# Nanobody design against large ribosomal subunit protein uL23

Target, large ribosomal subunit protein uL23: MEARDILRKPIVTEKTMALLEDNKYSFLVDIKANKSEIKKAVEQIFKVKVEKVNTLIVKGKPKRVRNSVGRTSDVKKAIVKLREGDKIELFEGI

Starting nanobody, numbered sequentially along the chain: EVQLVESGGGLVQAGGSLRLSCVASGITVEDAIMAWYRQPPGNERDWVATIWDGLLFYADSVKGRFTVSRDNAKNTLYLQMNSLEPEDTATYYCWDYWNKIWGQGTLVTVSS

Predicted complex (target, then binder):
């Protein structure tokens, strides 16, 4: 699985921005991606060294669709801790 | 082969506007993580803005003045620069995070 297929988008919330103080960056990732693949993808794309990856799966939410209830897709979130001194610049401008 | 070509730079007065273009080949801009950087004369290259999956991120120094957009049909990334200040004088580069490719840059000079 290629790096660009693994990292879907950054997760930007008040909670994830607070984690930047601990050098932790949050991403939405492909649900099939494992921690090792996520580590490699982040290191390749951003030229950083990853110390730790934590993942969790967030279940889809109910949503109304005309006389019925559907669900949003399940998603996988990753919290990636970088080596001290490494950073991902795009999060600094949020 | 991946290539990025910036254009649209020039001389503009303070308070003016310019739009930069980055035409890409060998990648699909819609699917890429792409950025604008700038290198002021005699200084290091600074991050300006990033587009990732349609989300836009800006350095604090340019928020509210610069806008990133793209035209997927033309495979082109844009940087609209408004309310330009002399401090915005730099060579502007587009960057592809996936392939680690820079363009050749386009010079922007903002006179007071």
């Amino acid at each position: 699985m290629e790096a660009r297929d693994i990292l879907r988008k950054p997760i930007v919330t008040e909670k994830t921005m607070a984690l930047l103080e601990d050098n932790k960056y949050s991403f939405l990732v492909d649900i099939k991606a494992n921690k090792s693949e996520i580590k490699k993808a982040v290191e390749q794309i951003f030229k950083v060294k990853v110390e730790k990856v934590n993942t969790l799966i967030v279940k889809g939410k109910p949503k109304r669709v005309r006389n019925s209830v559907g669900r949003t897709s399940d998603v996988k979130k990753a919290i990636v801790k970088l080596r001290e001194g490494d950073k991902i610049e795009l999060f600094e401008g949020i | 082969e991946v290539q990025l070509v910036e254009s649209g730079g020039g001389l503009v007065q303070a308070g003016g506007s310019l739009r930069l273009s980055c035409v890409a080949s060998g990648i699909t801009v819609e699917d890429a993580i792409m950025a604008w950087y700038r290198q002021p004369p005699g200084n290091e290259r600074d991050w300006v803005a990033t587009i990732w999956d349609g989300l836009l991120f800006y350095a604090d120094s340019v928020k509210g003045r610069f806008t990133v957009s793209r035209d997927n049909a033309k495979n082109t990334l844009y940087l609209q620069m408004n309310s330009l200040e002399p401090e915005d004088t730099a060579t502007y580069y587009c960057w592809d995070y996936w392939n680690k490719i820079w363009g050749q840059g386009t010079l922007v000079t903002v006179s007071s």

All structures and changes in binding described here were predicted by computation, and none was measured.

## Valine in place of Leu55

The first mutant put valine in place of Leu55, a CDR2 residue that rested against the target's Pro10. It ranked lower than the starting nanobody, which remained the working design. No reliable binding pose emerged, so the contacts could not explain the loss.

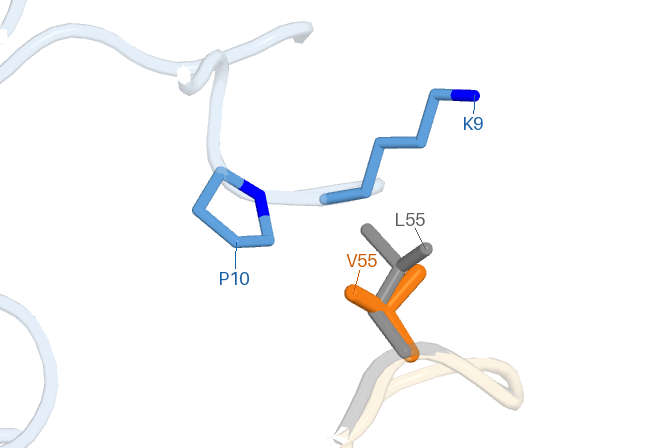
Valine (orange) in place of Leu55 (gray), overlaid on the earlier pose beside target Lys9 and Pro10 (blue). Dashes in these pictures mark polar contacts in a single prediction; the text goes by what most predictions agree on, which may be fewer bonds.

## Leucine in place of Ile33

In CDR1, leucine went in place of Ile33, which only grazed the target's Ile45. Predicted affinity was higher, and the mutant became the working design. Leu33 packed against target Phe46, while binder Trp47 gained a contact with target Glu92 and binder Lys100 lost one with target Lys47. Leucine branches farther from the backbone than isoleucine, which may have helped it reach the aromatic ring.

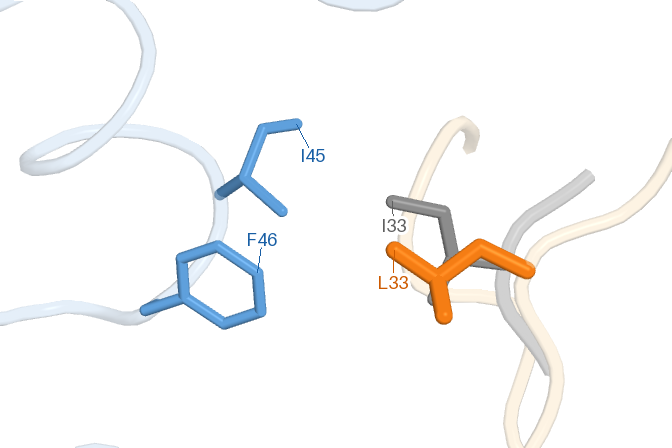
Leucine in place of Ile33, with target Ile45 and Phe46.

## Leucine in place of Phe57

This mutant had leucine in place of Phe57, whose ring extended from CDR2 to the target's Pro10, Val12, Leu90 and Ile94. It was predicted to bind far worse and could not be placed with confidence. Leucine is also hydrophobic, but was probably too small to span this patch.

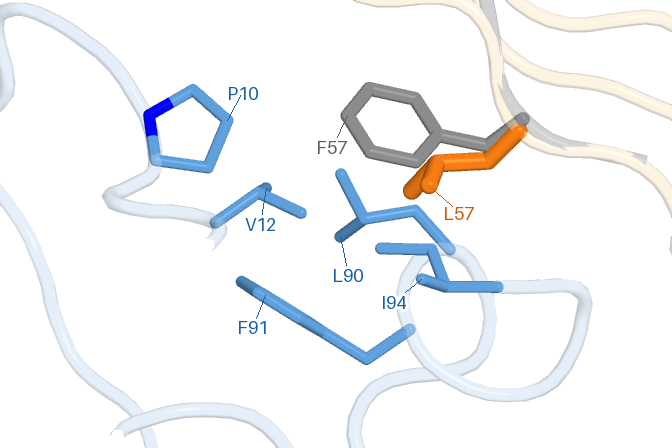
Leucine in place of Phe57, overlaid on the earlier pose among target Pro10, Val12, Leu90, Phe91 and Ile94.

## Arginine in place of Trp52

Arginine was tried in place of Trp52, a CDR2 residue that touched the target's Leu7, Arg8, Lys9, Pro10, Phe27, Phe46 and Leu90. The change was computed to be highly unfavorable, and the pose became uncertain. It likely removed a broad packing surface while bringing positive charge into a largely nonpolar site bordered by basic residues.

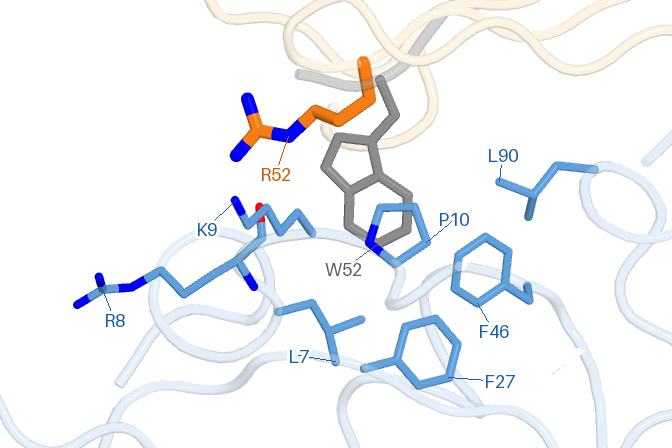
Arginine in place of Trp52, overlaid on the earlier pose with target Leu7 through Pro10, Phe27, Phe46 and Leu90.

## Arginine in place of Thr50

Thr50 in CDR2 sat against the target's Leu90. With arginine in its place, predicted affinity was much lower, and there was no dependable model of the complex. A long, charged side chain may not have fitted where the small threonine met a hydrophobic surface.

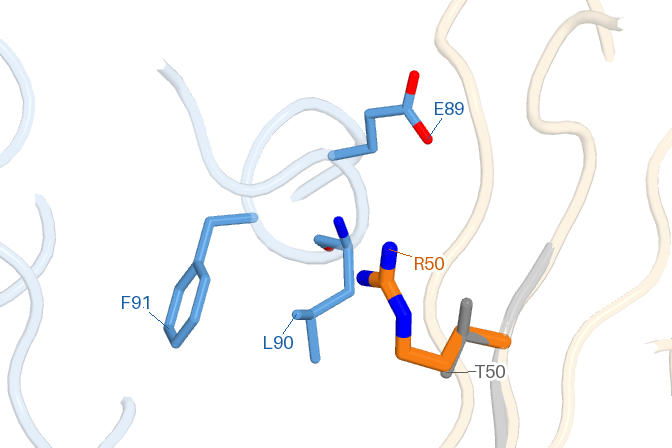
Arginine in place of Thr50, overlaid on the earlier pose near target Glu89, Leu90 and Phe91.

## Threonine in place of Leu56, glutamine in place of Lys100

Two changes came together: threonine in place of Leu56, a CDR2 residue with no consistent target contact, and glutamine in place of Lys100, a CDR3 residue that brushed target Gln44. The mutant ranked far lower and lacked a trustworthy pose. Such sparse original contacts did not explain the drop, and neither change could be singled out.

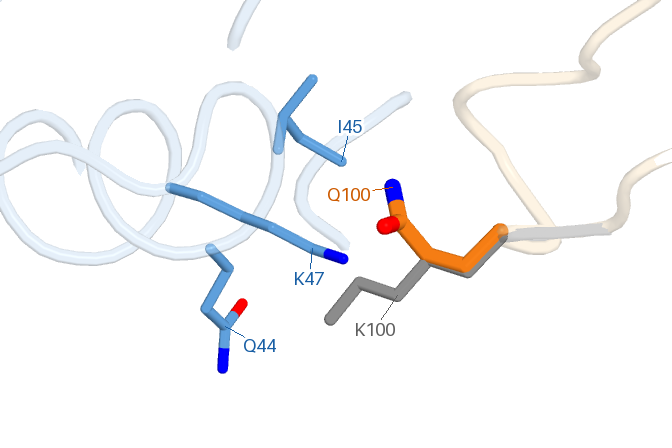
Glutamine in place of Lys100, overlaid on the earlier pose near target Gln44, Ile45 and Lys47.

## Valine in place of Thr50

Valine in place of Thr50 exchanged a hydroxyl for a methyl group next to the target's Leu90. The result was far inferior by the score, with no convincing pose. Since the two residues are nearly the same size, the hydroxyl may have mattered, although it had shown no hydrogen bond to the target.

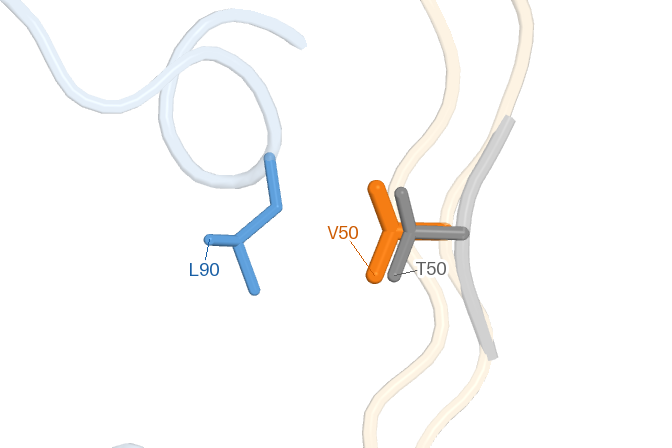
Valine in place of Thr50, overlaid on the earlier pose beside target Leu90.

## Tryptophan in place of Phe57, methionine in place of Tyr58

This CDR2 mutant combined tryptophan in place of Phe57, which covered target Pro10, Val12, Leu90 and Ile94, with methionine in place of Tyr58, which scarcely reached target Gly93. It was predicted to bind much worse, and its placement was unreliable. The larger ring may have crowded the patch, though methionine could also have contributed.

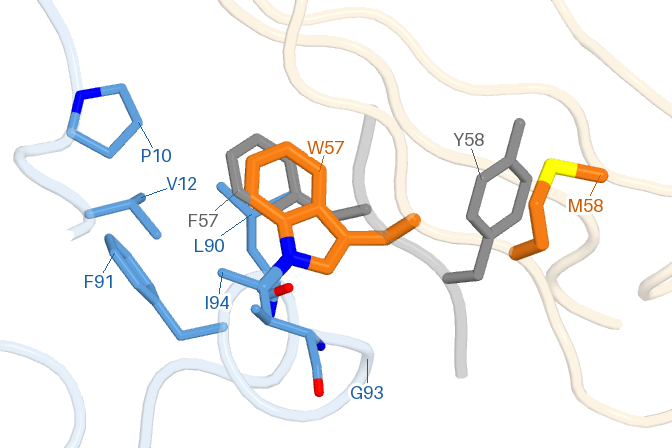
Tryptophan in place of Phe57 and methionine in place of Tyr58, with target Pro10, Val12, Leu90, Phe91, Gly93 and Ile94.

## Aspartate in place of Gly54, valine in place of Leu55

Also in CDR2, aspartate went in place of Gly54, which had no lasting target contact, and valine in place of Leu55, which lay against target Pro10. The pair ranked higher, and both changes entered the working design.

Val55 still touched target Pro10, while Asp54 found no stable partner. Elsewhere, binder Phe57 reached target Phe91, binder Trp98 reached target Ala3, and binder Lys63 hydrogen-bonded to the backbone of target Ile94. Binder Trp47 and Trp52 lost contact with target Glu92 and Leu90, respectively. Valine alone had ranked lower in the starting nanobody, so aspartate may have helped by reshaping the loop, but it was never tested separately.

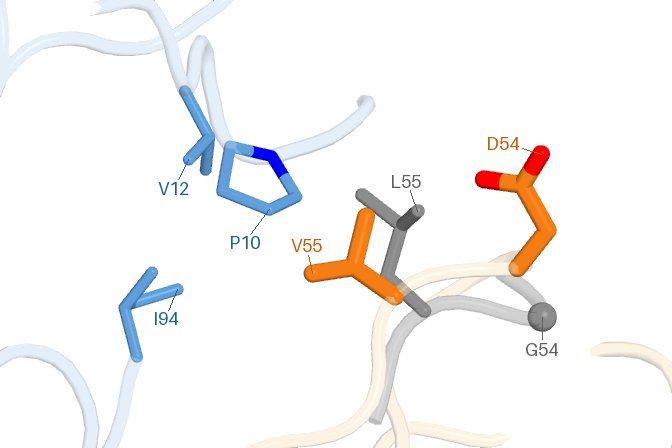
Aspartate in place of Gly54 and valine in place of Leu55, with target Pro10, Val12 and Ile94.

## Leucine in place of Phe57, in the Asp54 and Val55 design

Leucine was tried in place of Phe57 in the altered loop, where the ring touched target Pro10, Leu90, Phe91 and Ile94. Predicted affinity was lower. Of those partners, Leu57 kept only Leu90 and Ile94, and the recently gained contacts of binder Lys63 and Trp98 disappeared. Binder Asp53 and Asp54 formed salt bridges with target Lys9, which apparently did not make up for the lost packing.

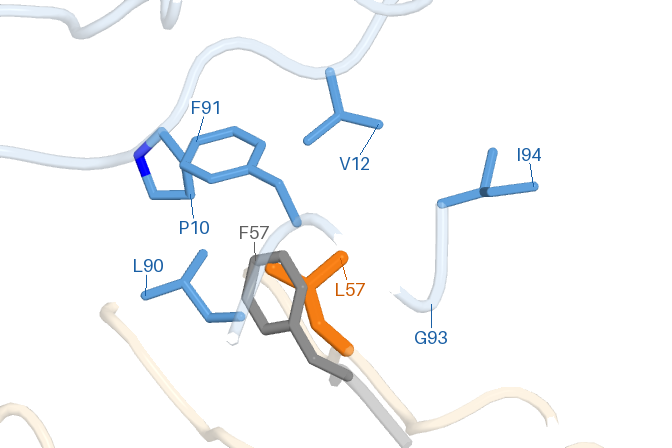
Leucine in place of Phe57, with target Pro10, Val12, Leu90, Phe91, Gly93 and Ile94.

## Arginine in place of Tyr58

The next mutant carried arginine in place of Tyr58, whose backbone by now formed a hydrogen bond with the backbone of target Gly93. The change was computed to be favorable and was kept in the working design. Arg58 made the same bond, which needs no particular side chain, so the contacts left the gain unexplained.

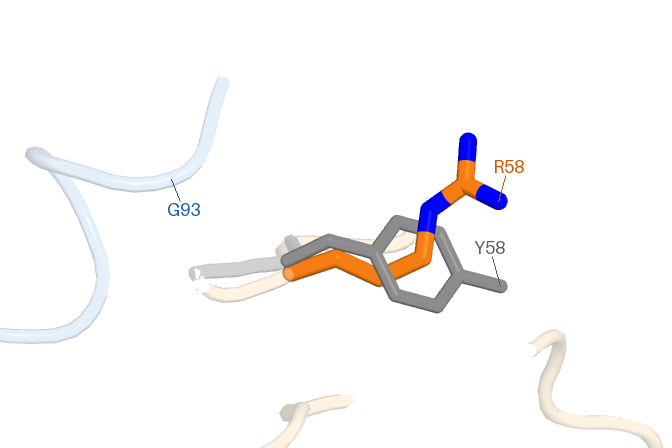
Arginine in place of Tyr58, beside target Gly93.

## Isoleucine in place of Leu56, leucine in place of Phe57

Isoleucine in place of Leu56, which skimmed target Gly93, was paired with leucine in place of Phe57, which spanned target Pro10, Val12, Leu90, Phe91 and Ile94. This mutant ranked much lower. Ile56 made no persistent contact, and Leu57 reached only target Leu90 and Ile94. Binder Trp98 also let go of target Ala3 and Leu7. These losses seemed to outweigh a new salt bridge from binder Asp54 to target Lys9 and a contact between binder Trp47 and target Glu92.

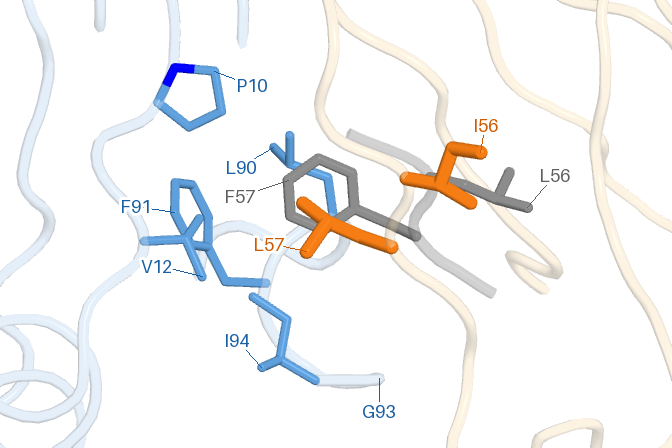
Isoleucine in place of Leu56 and leucine in place of Phe57, with target Pro10, Val12, Leu90, Phe91, Gly93 and Ile94.

## Leucine in place of Phe57, in the Arg58 design

Leucine in place of Phe57 was then tested alone, taking the ring off the same hydrophobic patch. The mutant was predicted to bind far worse and had no well-defined pose. This change was thus sufficient for a large loss, making it the likely cause in the preceding pair.

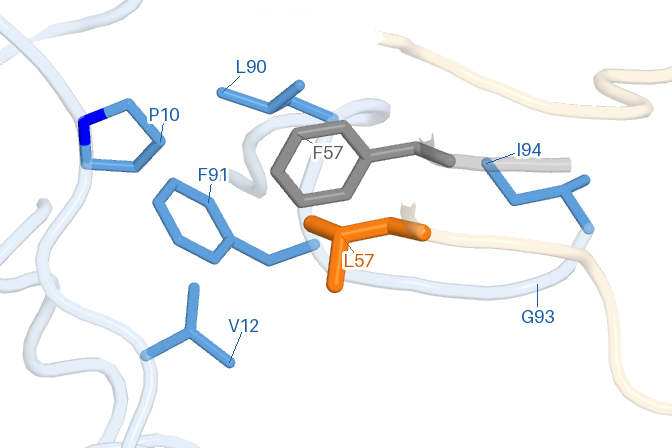
Leucine in place of Phe57, among target Pro10, Val12, Leu90, Phe91, Gly93 and Ile94.

## Isoleucine in place of Leu56

The other half of that pair, isoleucine in place of Leu56, altered a residue in only glancing contact with target Gly93. Predicted affinity was essentially unchanged, and the working design kept leucine. Ile56 just brushed target Gly93 and Ile94, suggesting a peripheral position where either isomer would serve.

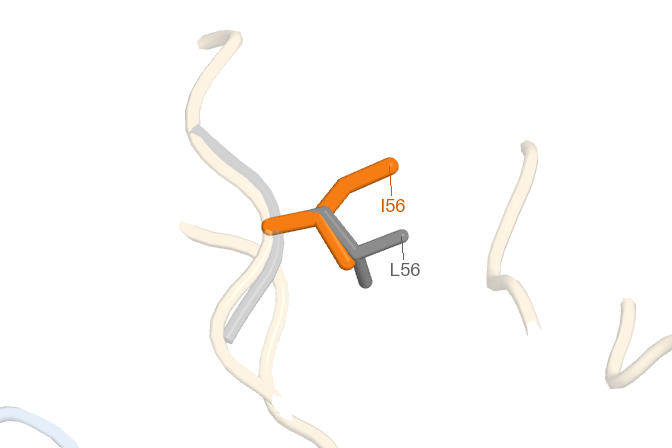
Isoleucine in place of Leu56, with no target residue near enough to be drawn.

## Lysine in place of Leu33, glutamine in place of Lys100

Lysine went in place of Leu33, which leaned on target Phe46, and glutamine in place of Lys100, which now lay against target Gln44 and hydrogen-bonded to its backbone. Together they were computed to be strongly unfavorable, and no credible pose was found. A charge beside the target's phenyl ring may have been costly, but Gln100 had also appeared in an earlier low-ranking pair, so either change could have been responsible.

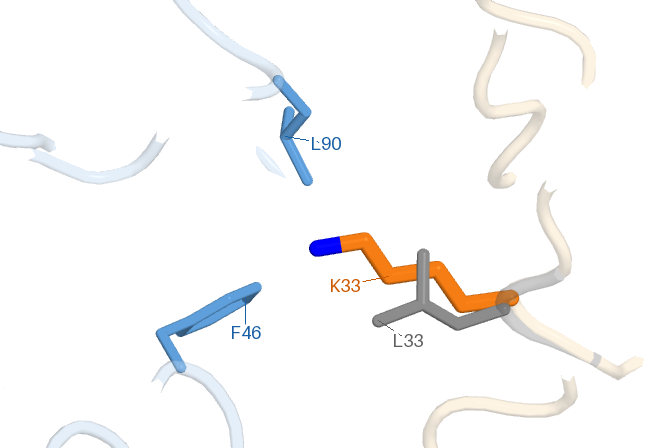
Lysine in place of Leu33, overlaid on the earlier pose near target Phe46 and Leu90.

## Glutamate in place of Tyr97

In CDR3, glutamate was put in place of Tyr97, which nestled against the target's Ile45, Phe46 and Leu90. Predicted affinity was far lower. Glu97 made only a faint contact with target Ile45, and binder Leu33, Trp47 and Phe57 lost touch with target Phe46, Glu89 and Val12, respectively. Trading an aromatic ring for a charge on this nonpolar surface probably loosened the wider interface.

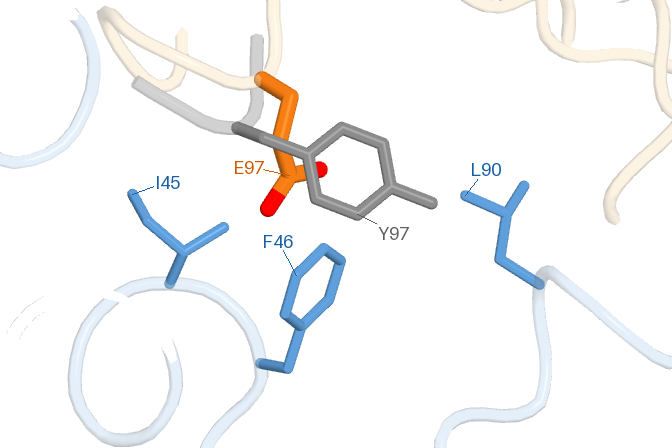
Glutamate in place of Tyr97, with target Ile45, Phe46 and Leu90.

## Leucine in place of Arg58, asparagine in place of Tyr97

This mutant had leucine in place of Arg58, the backbone partner of target Gly93, and asparagine in place of Tyr97, which covered target Ile45, Phe46 and Leu90. It was greatly inferior by the score, and its pose was unresolved. Losing the tyrosine ring was a plausible cause, as with glutamate, but the two changes were not separated.

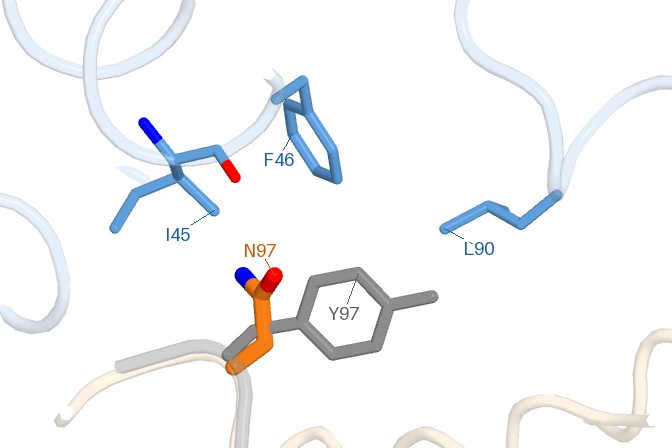
Asparagine in place of Tyr97, overlaid on the earlier pose with target Ile45, Phe46 and Leu90.

## Tyrosine in place of Thr50, glutamate in place of Asp53

Tyrosine in place of Thr50, which touched target Leu90, came with glutamate in place of Asp53, a CDR2 residue lying against target Lys9. The mutant ranked far lower and could not be positioned reliably. Tyrosine may have been too bulky for a position that had not tolerated even valine, although glutamate's share remained unknown.

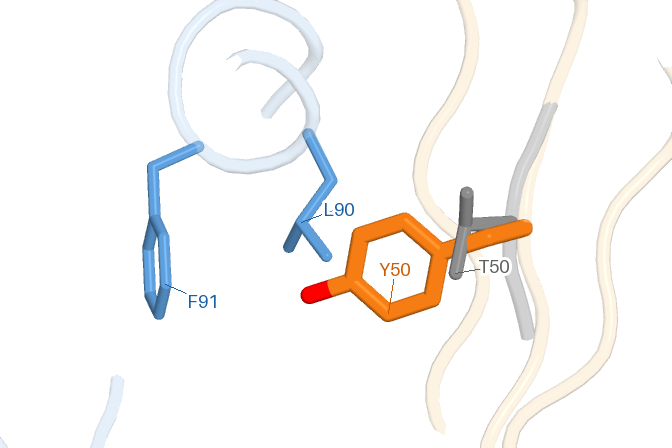
Tyrosine in place of Thr50, overlaid on the earlier pose near target Leu90 and Phe91.

## The design with Leu33, Asp54, Val55 and Arg58

The best design overall: EVQLVESGGGLVQAGGSLRLSCVASGITVEDALMAWYRQPPGNERDWVATIWDDVLFRADSVKGRFTVSRDNAKNTLYLQMNSLEPEDTATYYCWDYWNKIWGQGTLVTVSS

It carried leucine in place of Ile33, aspartate in place of Gly54, valine in place of Leu55 and arginine in place of Tyr58. It was predicted to bind far better than the starting nanobody, and its interface was modelled with confidence.

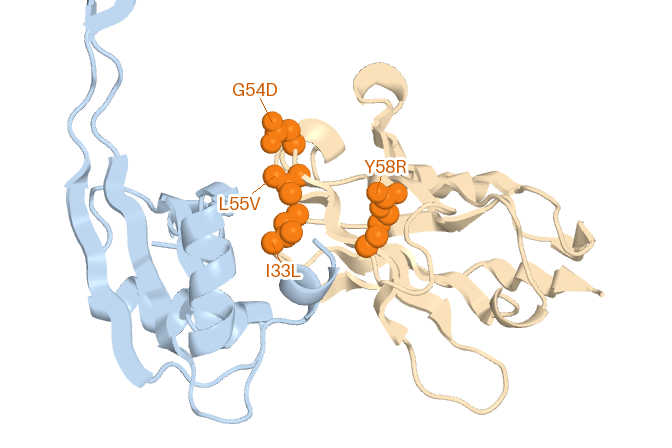
The whole final complex, with the target pale blue, the binder pale orange and the side chains that differ from the start as orange spheres.

## What the predictions favored against uL23

The predictions favored aromatic side chains on the target's hydrophobic surface. Binder Trp52 covered target Leu7 through Pro10, Phe27 and Phe46, and hydrogen-bonded to the backbone of target Arg8. Binder Phe57 bridged target Pro10, Val12, Leu90, Phe91 and Ile94, while binder Tyr97 met target Ile45, Phe46 and Leu90. Every mutant that replaced one of these rings ranked lower. Binder Trp47 and Trp98 added further packing but were never varied.

Around the rings, the preferred binder had leucine at position 33, against target Phe46, and the small, hydroxyl-bearing threonine at position 50, against target Leu90. Binder Arg58, Lys63 and Lys100 hydrogen-bonded to the target's backbone at Gly93, Ile94 and Gln44, respectively. There was room for change at the edges of CDR2, where Asp54 with Val55, and then Arg58, raised predicted affinity without making new contacts of their own.

The predictions argued against putting charges in place of binder Trp52 or Tyr97, shrinking Phe57 to leucine, or replacing Thr50, even with a residue of similar size. New salt bridges to target Lys9 did not appear to compensate for lost aromatic packing.